# A minibinder against a Cytophagales 4'-phosphopantetheinyl transferase domain

The target was a 4'-phosphopantetheinyl transferase domain-containing protein from Cytophagales, possibly a single domain of it. Its site combined an aromatic and aliphatic helical surface with neighbouring strands and loops, and carried both acidic and basic side chains.

Target sequence: MVPGIDLVDLNDPLLKKREKNALRLITNPDDEFVDHSDFWYLWTAKEAVFKYHRELTNFTPKEIPIKLQRINNQVLFASKQIEGYFKVTNDVIVAICHGESEDTDFQLITCEDKHQSEKIRRKLEEYLIETYELDCKIISDGDGLPILSSTGQSVSFTHHFHHMAFAFDKKELIKSLPH

Starting sequence of the 69-residue helical binder: NRRRRLRRLIRRLRAEIEQLPPRVRQAFFDMLDEIESEFDGGDDEDDVEDALDILRFLIKKARDDGSFQ

Predicted starting complex, target first:
Amino acid sequence: MVPGIDLVDLNDPLLKKREKNALRLITNPDDEFVDHSDFWYLWTAKEAVFKYHRELTNFTPKEIPIKLQRINNQVLFASKQIEGYFKVTNDVIVAICHGESEDTDFQLITCEDKHQSEKIRRKLEEYLIETYELDCKIISDGDGLPILSSTGQSVSFTHHFHHMAFAFDKKELIKSLPH
Amino acid sequence: NRRRRLRRLIRRLRAEIEQLPPRVRQAFFDMLDEIESEFDGGDDEDDVEDALDILRFLIKKARDDGSFQ
Repeated sequence: MVPGIDLVDLNDPLLKKREKNALRLITNPDDEFVDHSDFWYLWTAKEAVFKYHRELTNFTPKEIPIKLQRINNQVLFASKQIEGYFKVTNDVIVAICHGESEDTDFQLITCEDKHQSEKIRRKLEEYLIETYELDCKIISDGDGLPILSSTGQSVSFTHHFHHMAFAFDKKELIKSLPH
Repeated sequence: NRRRRLRRLIRRLRAEIEQLPPRVRQAFFDMLDEIESEFDGGDDEDDVEDALDILRFLIKKARDDGSFQ
């Protein structure tokens, strides 16, 4: 199972903080949030849930209910039986959706706003060598989705402005490593 | 004037949505159609422009980072 991940960097000047008038475009009647200041939490969570649910044929934000919850200085979210959480640092919001939270390996990386798709793939390749002693490339499967060349395991990427991130199921990776 | 500029923006965004991955294209068309319906119905042009600016950003994000591959 691949974790769903999405990020938004609120430091991007293109955002202009106009989300109050866009909230109605994405809301589901079962969404639970405080007000328009939660727009990017809702958006990133809905995208993360969509990426987690690979069987979904079309992204439809109004059909993905998100219930936000703030506990112990952490922001969590749920979509029906799917759970996720946010990492928020310096106005960068990262939504992470998975089946088991302790089984996700994820890294958020600062970068220049150029070539992030290529850069994040190279960073994951370096991370796999350094952390798991796994020498493999990131390639595309038959549907164009990113996978590890050595194992075929699916991985998730996201980037915006000066940030990029990857995520994958750590438990699945460890099971596939040679002893 | 402003109404003409907003109609040009709507047309441009519709063309940009055509370039998105198939799995997200309809959602962006639906959002743009909702904004256009509000605009045609006489909604406040400031509110319409704000919604279009957010949508334009979401289209760019979806195209650039491959979030929907």

All structures and binding effects here were computed and would need confirming by experiment. Each variant was made from the working design, the best one up to that point, and compared with it.

## The binder's loops and helical face

The first variant was Arg23Leu + Phe68Trp + Gln69Ile. Arg23 had touched target Phe50 and hydrogen-bonded to the backbones of Leu56 and Phe59. Phe68 had lain against target Glu47, Phe50 and Phe59, and Gln69 against Leu145. Under these swaps, predicted affinity hardly moved. Leu23 lost the Leu56 bond, Trp68 hydrogen-bonded to Glu47, and Ile69 only grazed Leu145, so gains and losses may have cancelled.

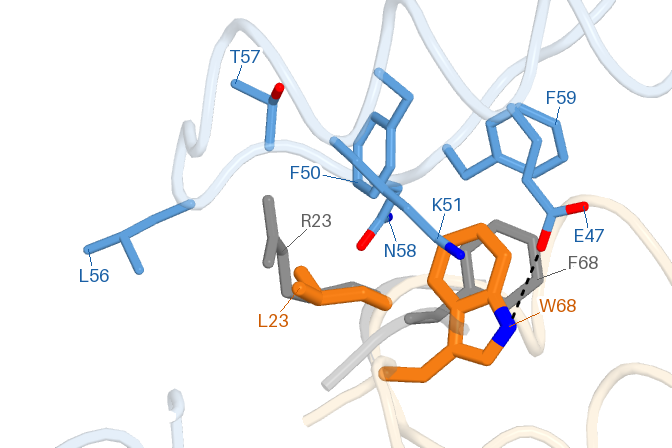
Arg23Leu + Phe68Trp near target Glu47, Phe50 and Phe59, with old side chains gray, new ones orange and target residues blue. Throughout, dashed lines are the polar contacts of just the one model drawn; the text counts only contacts that most of the models share.

Gln69Asp changed only the terminal residue, which had rested on target Leu145. Against the target, this form was predicted to perform on a par with the working design. Asp69 just brushed target Gly144, suggesting that the Leu145 contact mattered little.

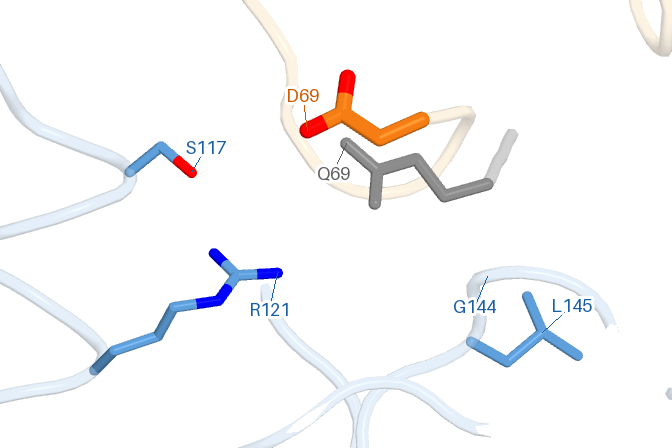
Gln69Asp near target Gly144 and Leu145.

Next came Glu34Gln + Ile54Val + Phe68Tyr. Glu34 had touched target Leu25 and formed a salt bridge with Lys62, Ile54 had sat among target Arg18, Glu19, Ala22 and Phe39, and Phe68 had met target Glu47, Phe50 and Phe59. When these swaps were introduced, modelled binding held steady. Gln34 hydrogen-bonded to Lys62, Val54 lost Glu19, and Tyr68 traded Phe59 for target Lys51 while hydrogen-bonding to Glu47. These conservative changes apparently preserved enough of the fit.

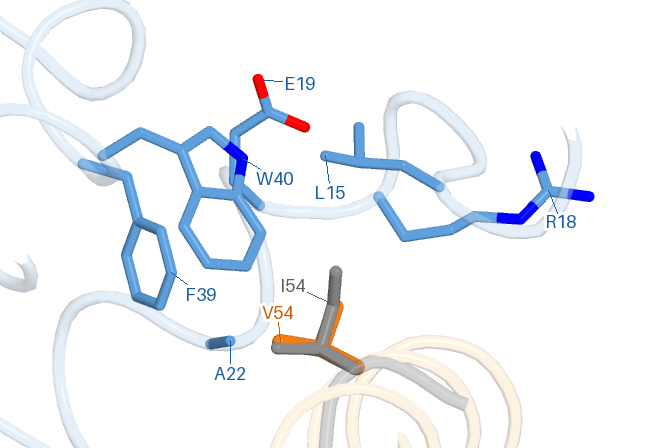
Ile54Val among target Arg18, Glu19, Ala22 and Phe39.

Asp47Phe + Ile54Asn + Lys61Arg altered the third helix. Asp47 had hydrogen-bonded to target Asn21, and Ile54 had reached target Ala22 and Phe39. Lys61 had paired with target Asp6 and Glu47, bonded to the Leu7 backbone and touched Val8 and His160. For this variant, expected binding was weaker than the working design's. Phe47 lost the hydrogen bond, Asn54 lost target Glu19 and Phe39, and Arg61 kept its salt bridges. A polar residue in a partly hydrophobic niche was a plausible cause, though no swap was isolated.

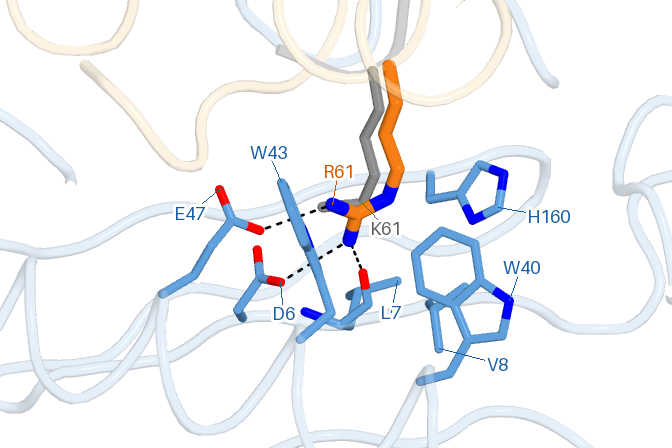
Lys61Arg beside target Asp6, Leu7, Trp40 and Glu47.

In Glu34Gln + Asp47Glu + Gly66Pro, the old Glu34 had paired with target Lys62, Asp47 had bonded to target Asn21, and Gly66 had lacked a lasting partner. The resulting binder was computed to be tighter, and it became the working design. Gln34 hydrogen-bonded to Lys62, binder Glu47 touched Asn21 without bonding, and Pro66 skimmed target Arg121 and Leu145. Contacts from elsewhere in the binder to target Leu14, Trp43 and His159 lapsed. The contacts did not explain the gain, although proline may have stiffened the tail.

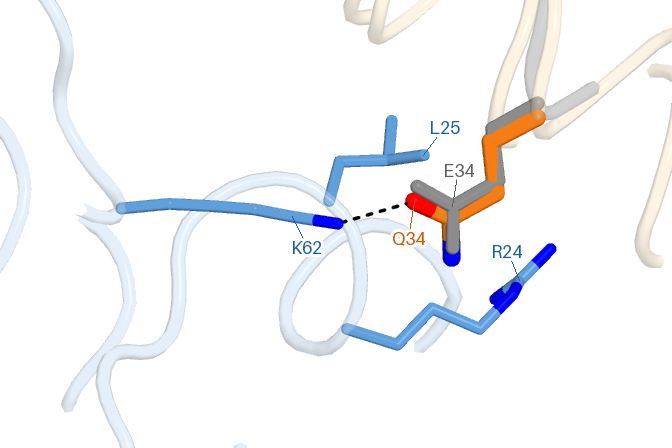
Glu34Gln beside target Arg24, Leu25 and Lys62.

Arg23Ile + Val24Leu + Lys61Arg followed. Arg23 had bonded to the backbones of target Leu56, Thr57 and Phe59, Val24 had touched Phe59, and Lys61 had bridged target Asp6 and Glu47. Under these swaps, predicted affinity moved downward. Ile23 lost the Leu56 and Thr57 bonds, Leu24 stayed on Phe59 while binder Phe68 left it, and Arg61 kept its bridges. Since Leu23 had been tolerated earlier, lost hydrogen bonds were probably not the whole explanation.

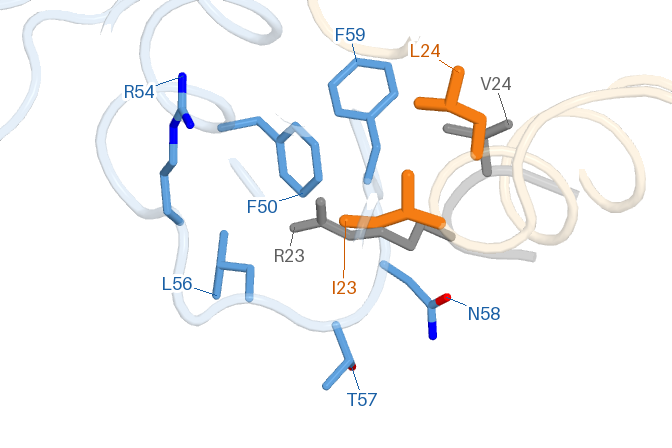
Arg23Ile + Val24Leu near target Phe50, Leu56, Thr57 and Phe59.

## The target helix around Asn21 and Arg24

Glu38Leu replaced a residue that had lain against target Arg24 in a salt bridge. This form performed worse than the working design in the prediction. Leu38 scarcely reached Arg24, which suggested that the charge pair helped secure this edge of the interface.

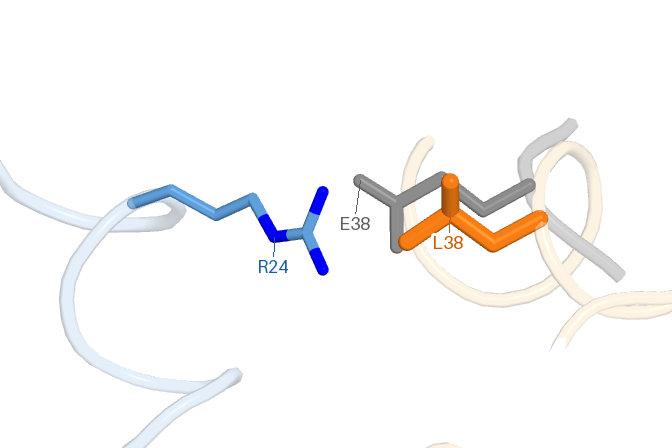
Glu38Leu beside target Arg24.

Ala51Pro changed a third-helix residue in faint contact with target Asn21, Arg24 and Leu25. When it was introduced, computed binding held steady. Pro51 settled against target Asn21 and Ala22, and the backbone of binder Glu47 bonded to Arg24. The closer fit may have offset proline's usual cost in a helix.

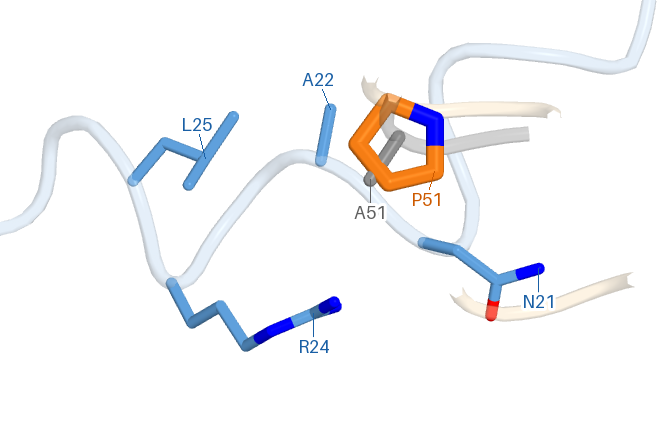
Ala51Pro near target Asn21, Ala22, Arg24 and Leu25.

## The charged patches at target Lys51 and Arg18

Ser67Lys altered a tail residue that had rested on target Lys51. For this variant, binding was expected to be weaker than the working design's. Lys67 gained a salt bridge with target Glu47 but remained against Lys51. Repulsion there, or competition with binder Lys61 for the same acid, may have outweighed the new pair.

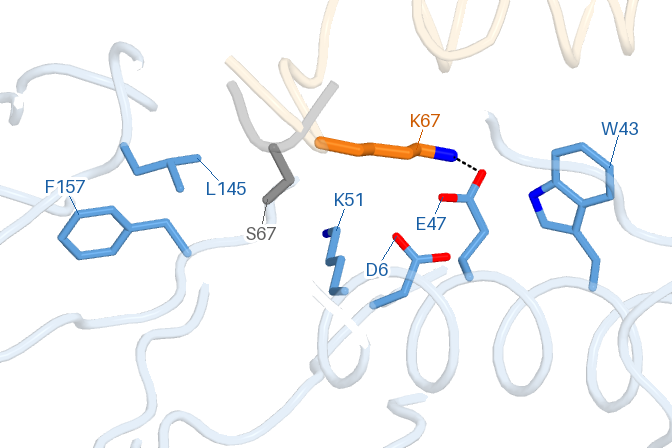
Ser67Lys near target Asp6, Glu47 and Lys51.

Phe57Gln + Asp65Arg + Gln69Asp came next. Phe57 had contacted target Leu15, Trp40 and His160, Asp65 had paired with target Lys51 close to the acids Asp6 and Glu47, and Gln69 had grazed target Asp143. The resulting binder was modelled as looser than the working design. Gln57 lost Trp40 and His160, Arg65 paired with Glu47 but sat near the like charge of Lys51, and Asp69 remained peripheral. Lost aromatic packing was a likely contributor, though inseparable from the charge reversal.

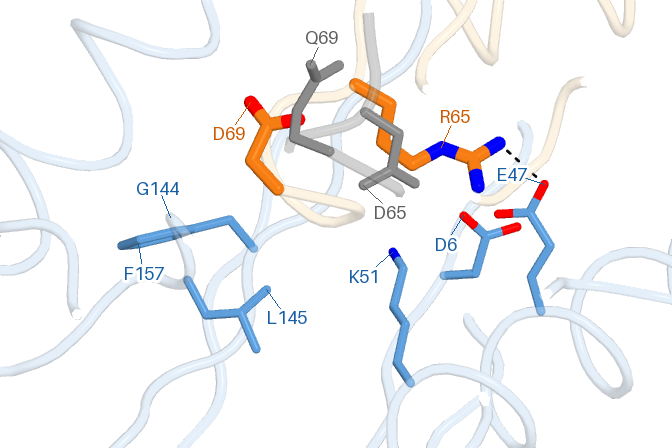
Asp65Arg + Gln69Asp near target Asp6, Glu47, Lys51 and Gly144.

Asp50Gly removed a side chain that had formed a salt bridge with target Arg18 and a hydrogen bond with Asn21. Under this swap, predicted affinity moved upward, and the variant became the working design. Gly50 hardly touched either residue. Arg18 also left binder Asp53 and engaged Asp46 through a salt bridge and a backbone hydrogen bond, while binder Phe28 regained target Trp43. Clearing the space probably let Arg18 adopt a better position.

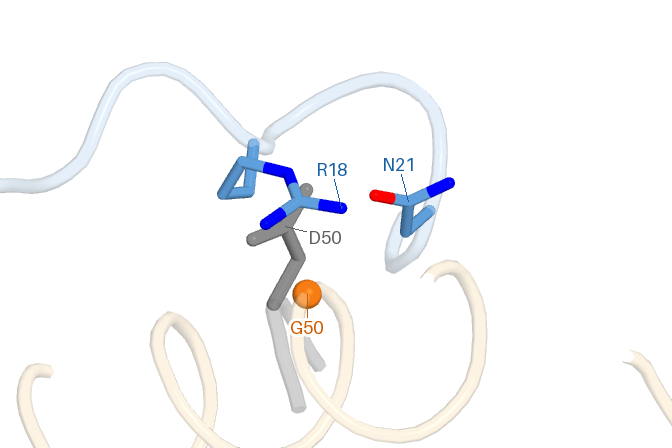
Asp50Gly beside target Arg18 and Asn21.

Ser67Asn revisited the serine lying against target Lys51. This form was predicted to perform about as well as the working design. Asn67 kept Lys51, reached target Ser156 and Phe157, and bonded to the Phe157 backbone. The neutral amide presumably avoided lysine's charge conflict, but its extra contacts brought no evident benefit.

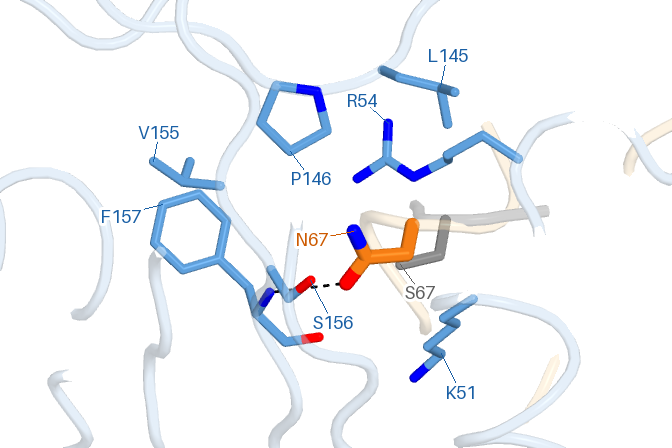
Ser67Asn near target Lys51, Ser156 and Phe157.

## The binder's third helix and its neighbours

In Gln34Tyr + Gly50Glu + Leu58Met, the old Gln34 had touched target Leu25 and bonded to Lys62, Gly50 had skimmed target Arg18 and Asn21, and Leu58 had nestled against target Trp40 and Trp43. When these swaps were introduced, predicted binding declined sharply. Tyr34 lost the Lys62 bond, Glu50 took Arg18 from binder Asp46, and Met58 added target Phe39. Disrupting the Asp46 pairing may have contributed, as may a poorer fit at either other position.

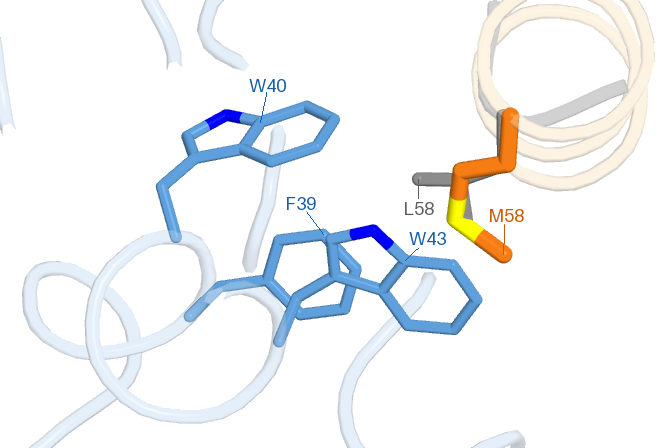
Leu58Met against target Phe39, Trp40 and Trp43.

Asp64Gly + Ser67Asn + Gln69Asp changed the helix end and tail. Asp64 had brushed target His159, Ser67 had rested on target Lys51, and Gln69 had grazed target Gly144. For this variant, expected binding was on par with the working design's. The Gly64 backbone bonded to His159, Asn67 again bonded to target Phe157, and Asp69 made only faint contact, while binder Phe68 lost target Glu47. This region seemed to tolerate rearrangement without rewarding it.

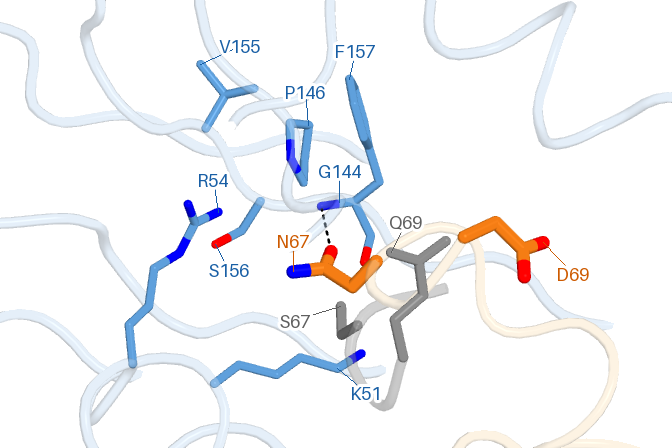
Ser67Asn + Gln69Asp near target Lys51, Gly144 and Phe157.

Ala27Trp + Gly50Gln + Lys61Tyr followed. Ala27 had lightly touched target Phe59, Thr60 and Pro61, Gly50 had skimmed target Arg18 and Asn21, and Lys61 had bridged target Asp6 and Glu47. The resulting binder was computed to be far looser than the working design. Trp27 reached target Ile26 and Trp43, while other second-helix contacts with target Arg24, Leu25 and Trp43 lapsed. Gln50 bonded to Asn21, and Tyr61 hydrogen-bonded to Asp6 but formed no salt bridges. The missing charge and a helix displaced by tryptophan were both plausible causes.

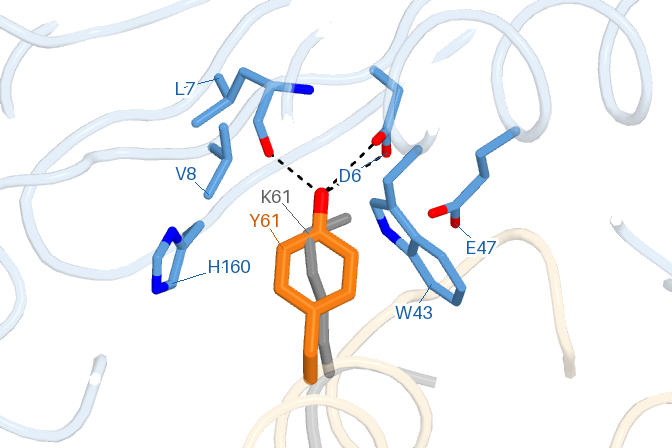
Lys61Tyr among target Asp6, Val8, Trp43, Glu47 and His160.

Lys60Arg exchanged a residue that had only just reached target Leu14. Under this swap, modelled affinity stayed about level. Arg60 found no stable partner on the target, so the position probably contributed little.

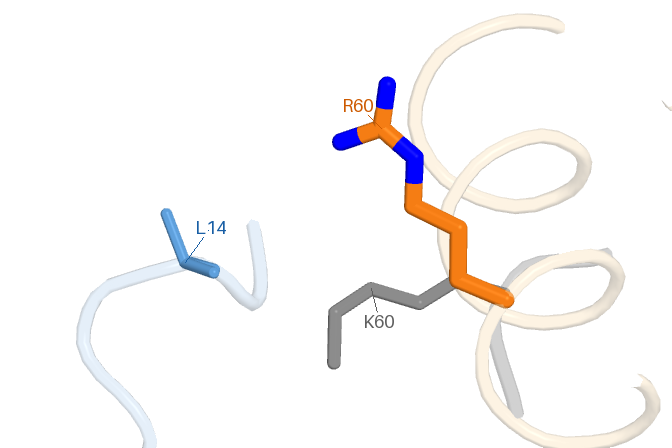
Lys60Arg near target Leu14.

In Arg7Gln + Gly50Asp + Ile54Val, the old Arg7 had made no lasting target contact, Gly50 had brushed target Arg18 and Asn21, and Ile54 had met target Arg18, Glu19, Ala22 and Phe39. This form was predicted to perform worse than the working design. Gln7 stayed unengaged, Asp50 reclaimed Arg18 from binder Asp46, and Val54 lost Glu19. The reversal at position 50 was the likeliest cause, given the earlier single swap there.

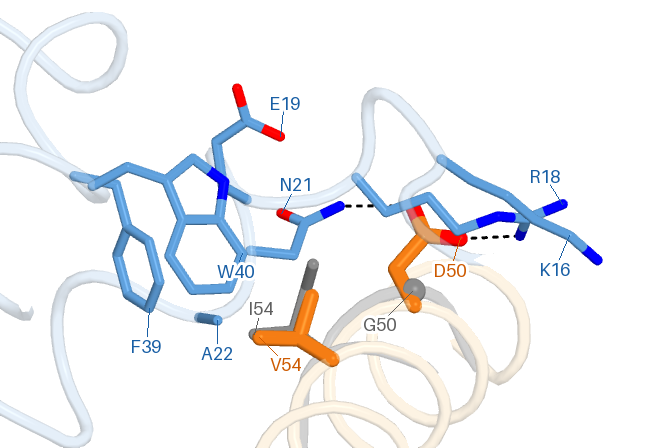
Gly50Asp + Ile54Val near target Arg18, Glu19, Asn21 and Phe39.

Phe39Leu + Glu47Asp + Gly50Asp altered binder Phe39, which had no regular target partner, and binder Glu47 and Gly50, both in faint contact with target Arg18 and Asn21. When these swaps were introduced, computed binding declined. Leu39 stayed off the interface, both aspartates touched Asn21, and binder Asp46 again lost Arg18, this time without Asp50 forming a salt bridge in its place. That again implicated position 50, without excluding the other swaps.

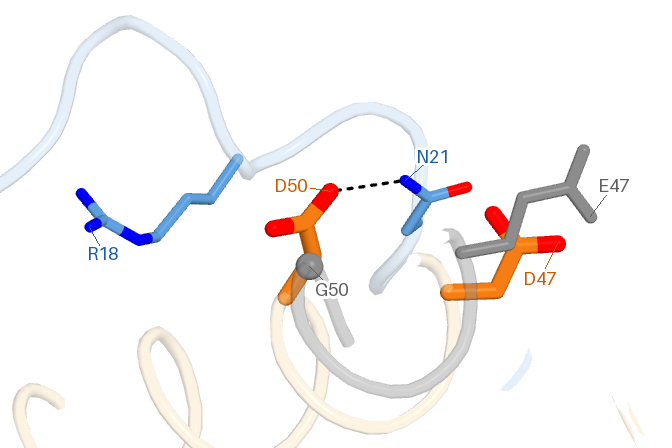
Glu47Asp + Gly50Asp beside target Arg18 and Asn21.

## The whole interface

The best design carried Glu34Gln + Asp47Glu + Asp50Gly + Gly66Pro and was predicted to bind far better than the start, with a confidently modelled interface.

Final sequence: NRRRRLRRLIRRLRAEIEQLPPRVRQAFFDMLDQIESEFDGGDDEDEVEGALDILRFLIKKARDDPSFQ

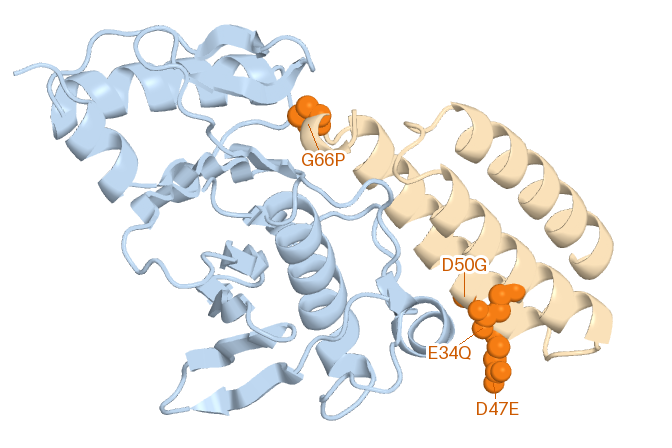
The final complex, with the target pale blue, the binder pale orange and side chains that differ from the start as orange spheres.

The predictions favored a hydrophobic centre: binder Ile54 on target Ala22 and Phe39, Phe57 on target Leu15, Trp40 and His160, and Leu58 on target Trp40 and Trp43. Binder Phe28 on target Trp43, and Met31 and Ile35 on target Leu25, extended that surface but were never varied. At the target's Phe50 and Phe59 patch, binder Arg23 and Val24 were retained, and other aromatic rings were tolerated at position 68.

Around that centre, the predictions favored binder Glu38 facing target Arg24, Lys61 between target Asp6 and Glu47, and Gly50 leaving room for target Arg18 to reach binder Asp46. Single swaps supported Glu38 and Gly50, whereas binder Gln34, Glu47 and Pro66 helped only as a tested set.

They argued against leucine at binder position 38, aspartate at 50 and lysine at 67. On the weaker evidence of combined swaps, they also disfavored polar residues at 54 and 57, larger side chains at 50 and replacements for Lys61. Positions 60 and 69 appeared permissive, and added contacts alone were a poor guide to predicted affinity.